Designing a minibinder against methylmalonyl-CoA epimerase

Our target was methylmalonyl-CoA epimerase from Bacillaceae. The site ran from a helix, through a loop, into a strand, mixing hydrophobic side chains with charged ones. All the structures and outcomes here were predicted by computer, and none was measured in the laboratory.

The target sequence: MENKVDHIGIAVHSIEKALSFYIDVLKLDLLGFEEVTIQQVKVAFLHAGNTKIELLEPTSQDSPIAKFLAKKGEGIHHIAFGVKNIESRLQEIKELGLPLIDEKPRQGAADMEIAFIHPKAANNVLIELCEKKRGER

The starting design, a 90-residue minibinder: MDIKMSASVDKNGEMTAEVEVLGKKFTVDSKGLTYLIHKTAFEVSKIKGKPITKKQLEDLKNLVKEFRKKKFTDETLEEMAEKLKKIVLQ

Backbone model:
């Protein structure tokens, strides 16, 4: 899944309260849930045509999502693009002089490696690059 | 295939579903029925290796709507667990 929107992450206070709009009103299919302990978030995945919606609920005040909610309230947290060779793509961005939040990939939801580009590079939108890597020997 | 499933609520309103399926056990804790019911169903689906169907998704939504109108007691949660078990065995 190259150079396509992989998902849109939406920060919410409660998946329990938010979920009905997407499944009952927008009639999106729920794909499942994940708890990402390192990031201190619960995630609900919804199918949205050729992309996904990720509802992001913090599990603690230390979560990046909790900090986002405190400053901005509920709303779109990031847009994620699927890439191949995320390390090479990050090096290219660095060589262009664009600011990165993550200079190296880290573990994200759905068995993805992820890295955030600083919003100043992209019209104040938090952009994630993501790549699903299989364990090579 | 046999599934063992029960649900209860504590004095703080925290609900717990306890499930055993194919020799694997898990629990789901939630203060709300939407997460409790859907998360439990998706965990069973994962263990069974069978995706949740559109019919099952619709039945899960209807189960949430039915039980949202009821008081959260051990008796009503056991009734919900029996219906949830039937949905996930489809």
């Amino acid at each position: 899944m190259e150079n396509k929107v992989d998902h849109i992450g939406i920060a919410v206070h409660s998946i329990e309260k938010a979920l009905s709009f997407y499944i009952d009103v927008l009639k999106l299919d729920l794909l499942g849930f994940e708890e990402v302990t390192i990031q201190q978030v619960k995630v609900a995945f919804l199918h949205a045509g050729n992309t996904k919606i990720e509802l992001l609920e913090p599990t603690s005040q230390d979560s990046p999502i909790a900090k986002f909610l405190a400053k901005k309230g509920e709303g779109i947290h990031h847009i994620a693009f699927g890439v191949k060779n995320i390390e090479s793509r990050l090096q290219e961005i660095k060589e262009l002089g664009l600011p990165l939040i993550d200079e190296k990939p880290r573990q994200g939801a759905a068995d993805m490696e992820i890295a955030f580009i600083h919003p100043k590079a992209a019209n104040n939108v938090l952009i994630e690059l993501c790549e699903k890597k299989r364990g090579e020997r | 295939m046999d599934i063992k499933m029960s649900a209860s609520v504590d004095k703080n309103g925290e609900m717990t579903a306890e499930v055993e399926v194919l020799g694997k056990k898990f629990t789901v804790d939630s203060k709300g029925l939407t997460y409790l019911i859907h998360k439990t169903a998706f965990e069973v689906s994962k263990i069974k290796g069978k995706p949740i169907t559109k019919k099952q998704l619709e039945d899960l939504k209807n189960l949430v709507k039915e039980f949202r109108k009821k008081k959260f007691t051990d008796e009503t949660l056991e009734e919900m667990a029996e219906k949830l078990k039937k949905i996930v065995l489809q």

At the start, the binder's first helix lay across target E16, L19, L30 and F33, while its second helix met target I23 and D29. Each variant was made from the best design so far and compared with it. Substitutions always refer to the binder.

1. Y35→L, in the first helix, scored below the starting design. The tyrosine had rested against target F33 and made a backbone hydrogen bond to target E16. With leucine, the binder could not be placed reliably, so we could only suspect that the aromatic ring mattered.

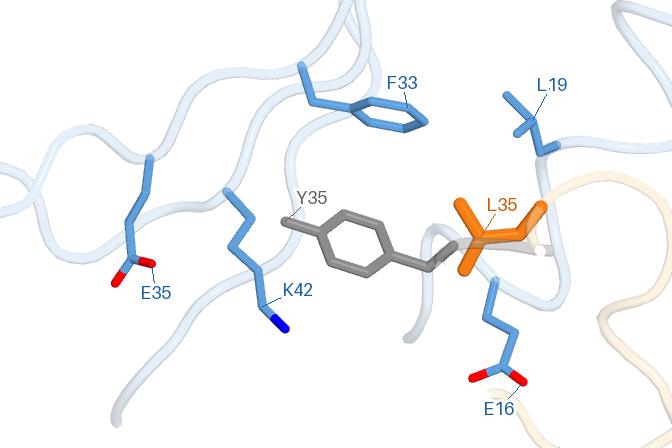
Y35→L near target E16, L19 and F33, with the old side chain gray, the new one orange and target residues blue. Each close-up shows one of several predicted models, with close polar atoms joined by dashes; the discussion ignores those that don't recur across predictions.

2. H38→V, a turn along that helix, was predicted to bind far more weakly. Histidine had lain against target L30 and F33, and the variant had no trustworthy position on the target. Perhaps valine was too short to reach that surface.

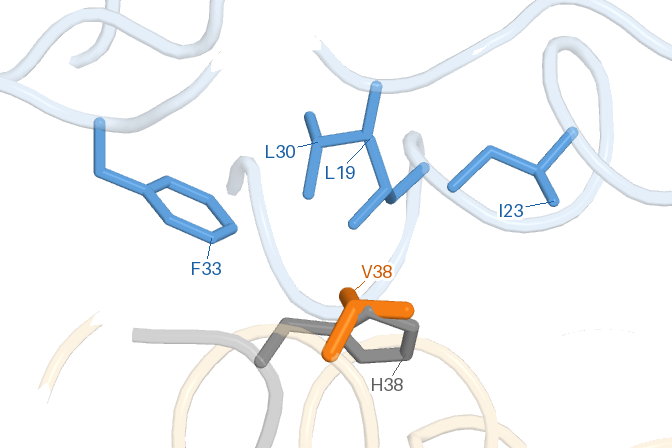
H38→V beside target L19, I23, L30 and F33.

3. I52→V, in a loop, scored above the starting design and was carried forward. Neither residue touched the target consistently, so the contacts did not explain the gain.

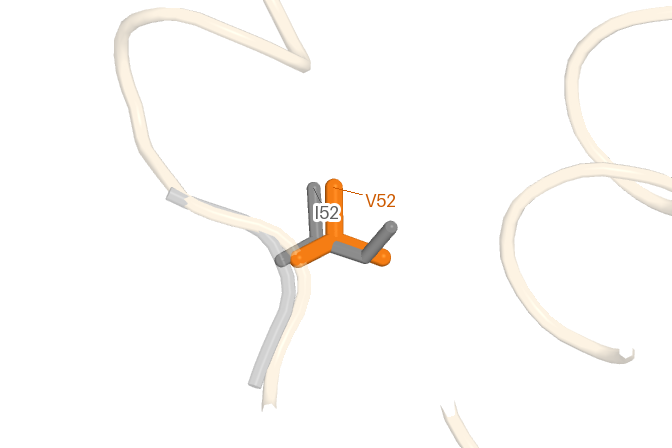
I52→V, with no target residue near enough to draw.

4. Y35→F was predicted to be helpful, and it was kept. Without its hydroxyl, the ring still met target F33 and also lay against target I15 and E16. Hydrogen bonding to target E16 passed from binder L33 and T34 to binder S30 and K31. Taken with the leucine result, this suggested that a plain aromatic ring suited the spot.

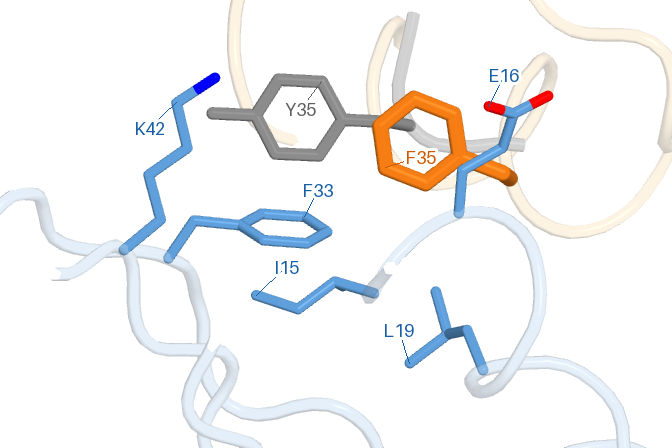
Y35→F among target I15, E16, L19 and F33.

5. F42→Q, also in the first helix, was expected to give a weaker binder. Phenylalanine had covered target L30, L31, G32 and F33. Glutamine lost target L31, and binder S30 and K31 let go of target E16. A flexible amide was probably a poorer cover for this nonpolar patch.

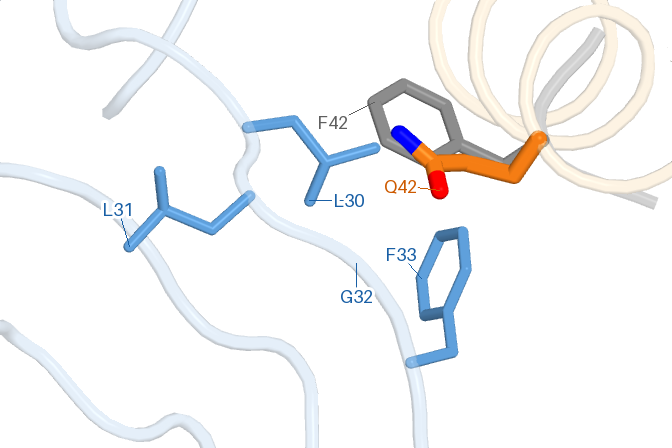
F42→Q against target L30, L31, G32 and F33.

6. L57→R, in the second helix, scored far below the best design so far. Simple packing against target D29 became a salt bridge. Elsewhere, though, binder S30 and K31 lost their hydrogen bonds to target E16, and the binder's own D29 bonded to it through the backbone, bringing like charges together. That rearrangement may have outweighed the salt bridge.

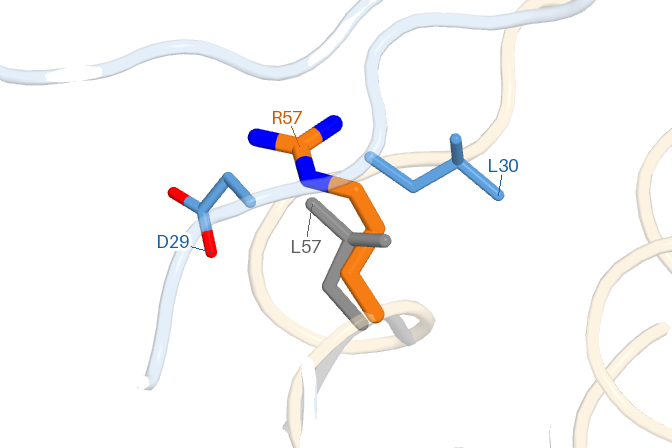
L57→R beside target D29 and L30.

7. G32→E, in the loop before the first helix, was predicted to bind more tightly and was retained. Glycine had only grazed target E16, whereas glutamate lay against target E16 and K17. The added surface, and perhaps attraction to the lysine, could account for the gain.

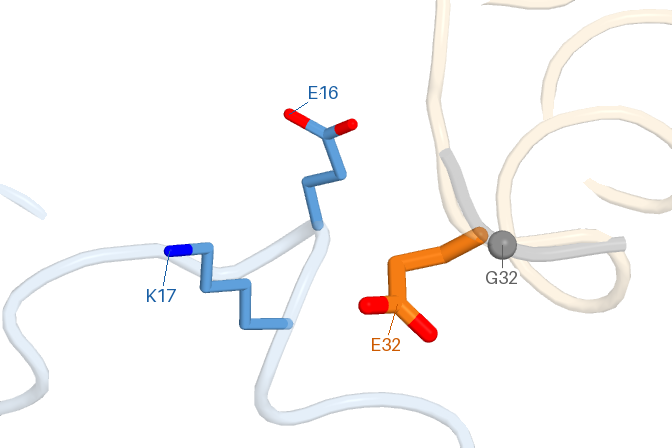
G32→E next to target E16 and K17.

8. R68→K, in the second helix, was predicted to be harmless, scoring about level, and was not adopted. Both positive side chains merely brushed target D24, so little changed at the interface.

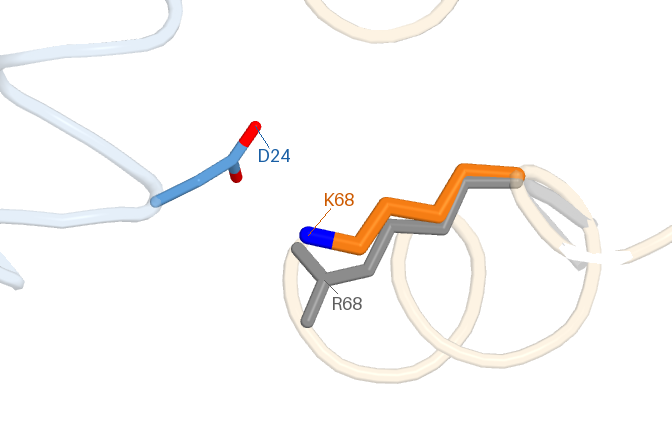
R68→K near target D24.

9. D29→N, F35→V and K39→Q together scored far below the best design so far. Binder D29, in the third strand, had hardly reached target E16, while binder F35 and K39 had both leaned on target F33. No dependable arrangement emerged for the variant. Losing the ring was a plausible cause, but no substitution could be blamed individually.

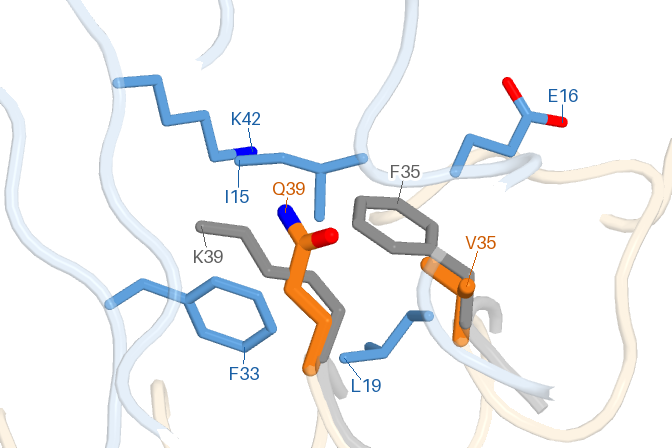
F35→V and K39→Q near target E16, L19 and F33.

10. D29→E, L57→N and L60→M together were expected to make a stronger binder, and all were carried forward. Binder position 29 still only skimmed target E16, and position 60, in the second helix, still had no lasting contact. Binder N57 stayed against target D29 and added a hydrogen bond to the backbone of target L30. That bond may have helped, although its effect was not isolated.

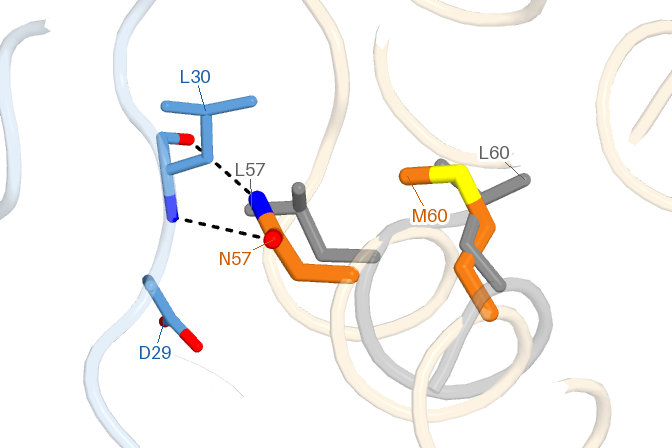
L57→N and L60→M with target D29 and L30.

11. K61→L, in the second helix, was predicted to be harmful. Lysine had touched target I23, hydrogen-bonded to the backbone of target K27 and L28, and formed a salt bridge with target D29. Leucine preserved only the I23 contact. New contacts from binder T34 and R68 to target D24 apparently could not replace the work of the charged tip.

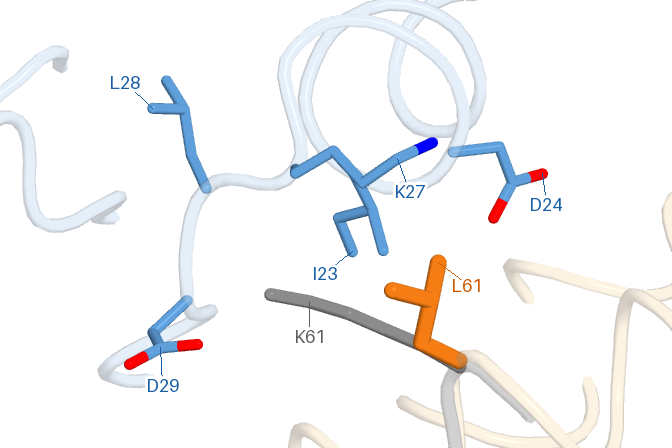
K61→L facing target I23, K27, L28 and D29.

12. N57→Y scored below the best design so far. Tyrosine kept the contact with target D29 and the backbone bond to target L30, and even added packing against L30. However, binder H38 and F42 lost that same leucine, and binder K31 lost its bond to target E16. The bulky ring may have displaced its neighbors.

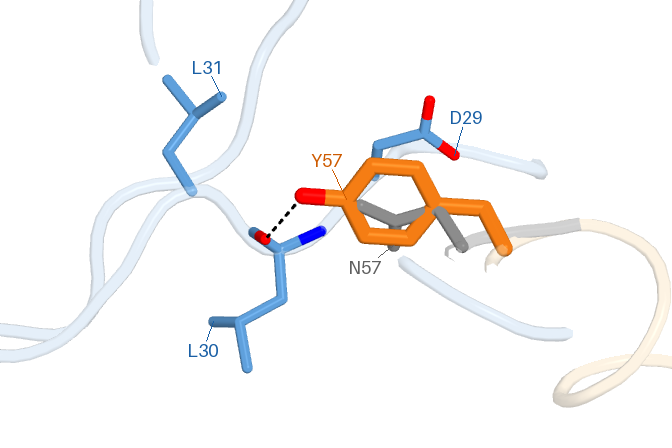
N57→Y alongside target D29, L30 and L31.

13. With H38→D, the design was predicted to bind more weakly. By now histidine spanned target I23 and L30. Aspartate reached only L30, and binder K61 lost its bond to the backbone of target K27. As with valine, a shorter side chain seemed a poor fit, and this one also put a charge against hydrophobic surface.

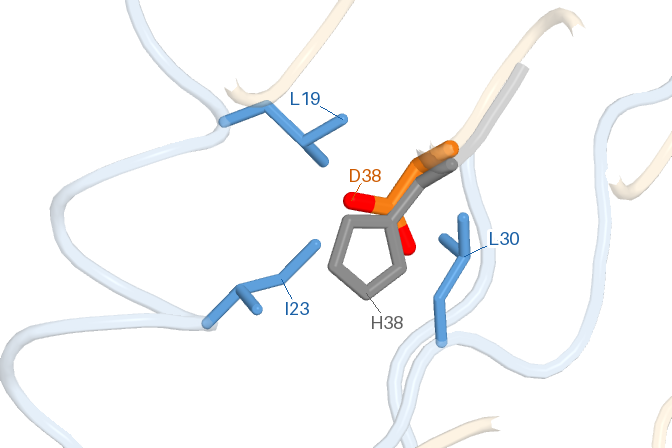
H38→D near target L19, I23 and L30.

14. S30→K, in the third strand, was expected to yield a much weaker binder. Serine had nestled against target E16 and hydrogen-bonded to it. Lysine, despite its complementary charge, found no stable contact. Binder E32 also lost target K17, and binder H38 and F42 lost target L30, suggesting a wider disturbance.

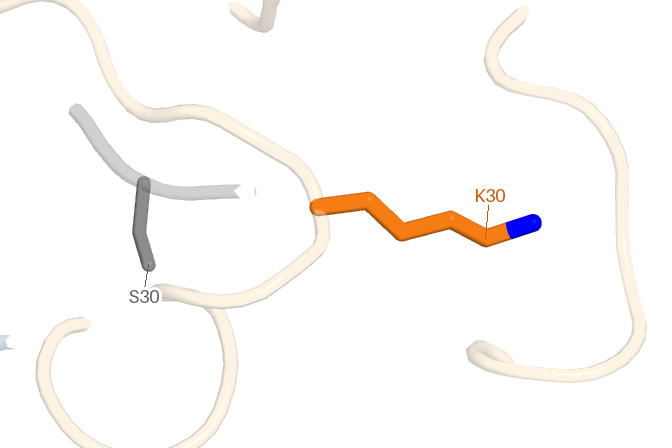
S30→K, with the old binder overlaid on the new pose and no target residue close enough to show.

15. S30→L scored far below the best design so far. Leucine also made no lasting contact. Binder V28 and E29 picked up target E16, but binder K31 lost it, and binder H38 and F42 again came off target L30. Both replacements pointed to a need for a small hydrogen-bonding side chain.

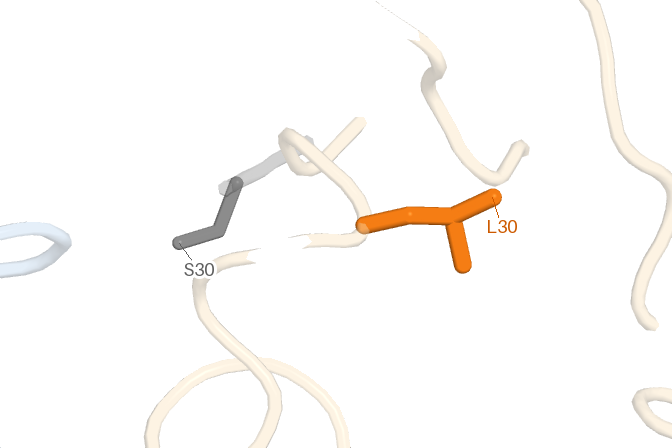
S30→L, with the old binder superimposed on the new pose and no target residue within drawing range.

16. T34→L, in the first helix, was predicted to be harmful. Both residues touched target S20 and I23, but leucine traded a hydrogen bond to target D24 for contact with target L19. Binder R68 gained a salt bridge to target D24, yet binder K65 approached the like-charged target K27, and binder E32 lost target K17. The hydroxyl was probably worth more than the extra hydrophobic bulk.

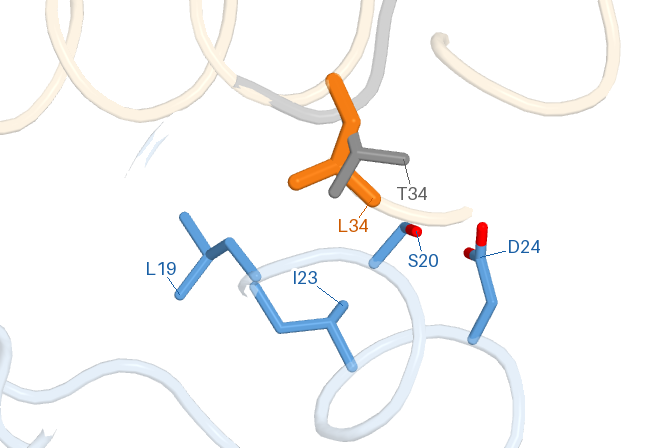
T34→L against target L19, S20, I23 and D24.

The best design overall was variant 10, which carried D29→E, G32→E, Y35→F, I52→V, L57→N and L60→M. It scored far above the start, and its interface was predicted with confidence.

Its sequence: MDIKMSASVDKNGEMTAEVEVLGKKFTVESKELTFLIHKTAFEVSKIKGKPVTKKQNEDMKNLVKEFRKKKFTDETLEEMAEKLKKIVLQ

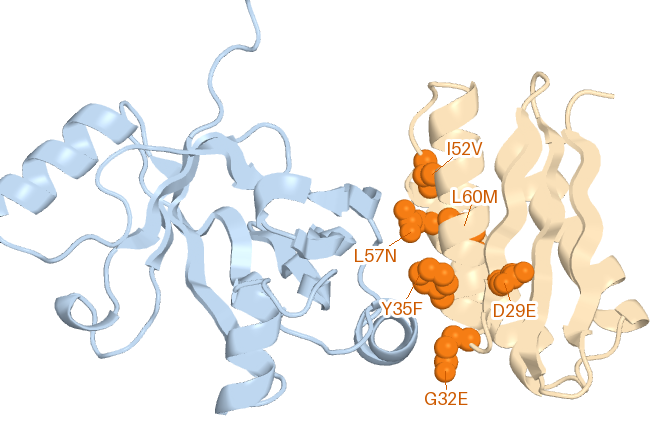
The whole final complex, with the target pale blue, the binder pale orange and side chains that differ from the start as orange spheres.

So what did this target want from a binder? In the middle, the predictions favored rings on the first helix: binder F35 against target E16 and F33, binder H38 across target I23 and L30, and binder F42 over target L30 through F33.

Around those rings, they favored well-placed polar groups. A small binder S30 and the backbone of binder K31 held target E16, with binder E32 beside target K17, and binder T34 offered its hydroxyl to target D24. On the second helix, a compact amide at N57 and a long, positive K61 engaged target D29 and the backbone of its loop.

The predictions argued against replacing the rings with smaller or more polar side chains, putting bulky residues at binder positions 30 or 57, and exchanging hydrogen-bonding side chains for leucine. Even a new salt bridge or extra packing was no sign of progress when contacts elsewhere were lost.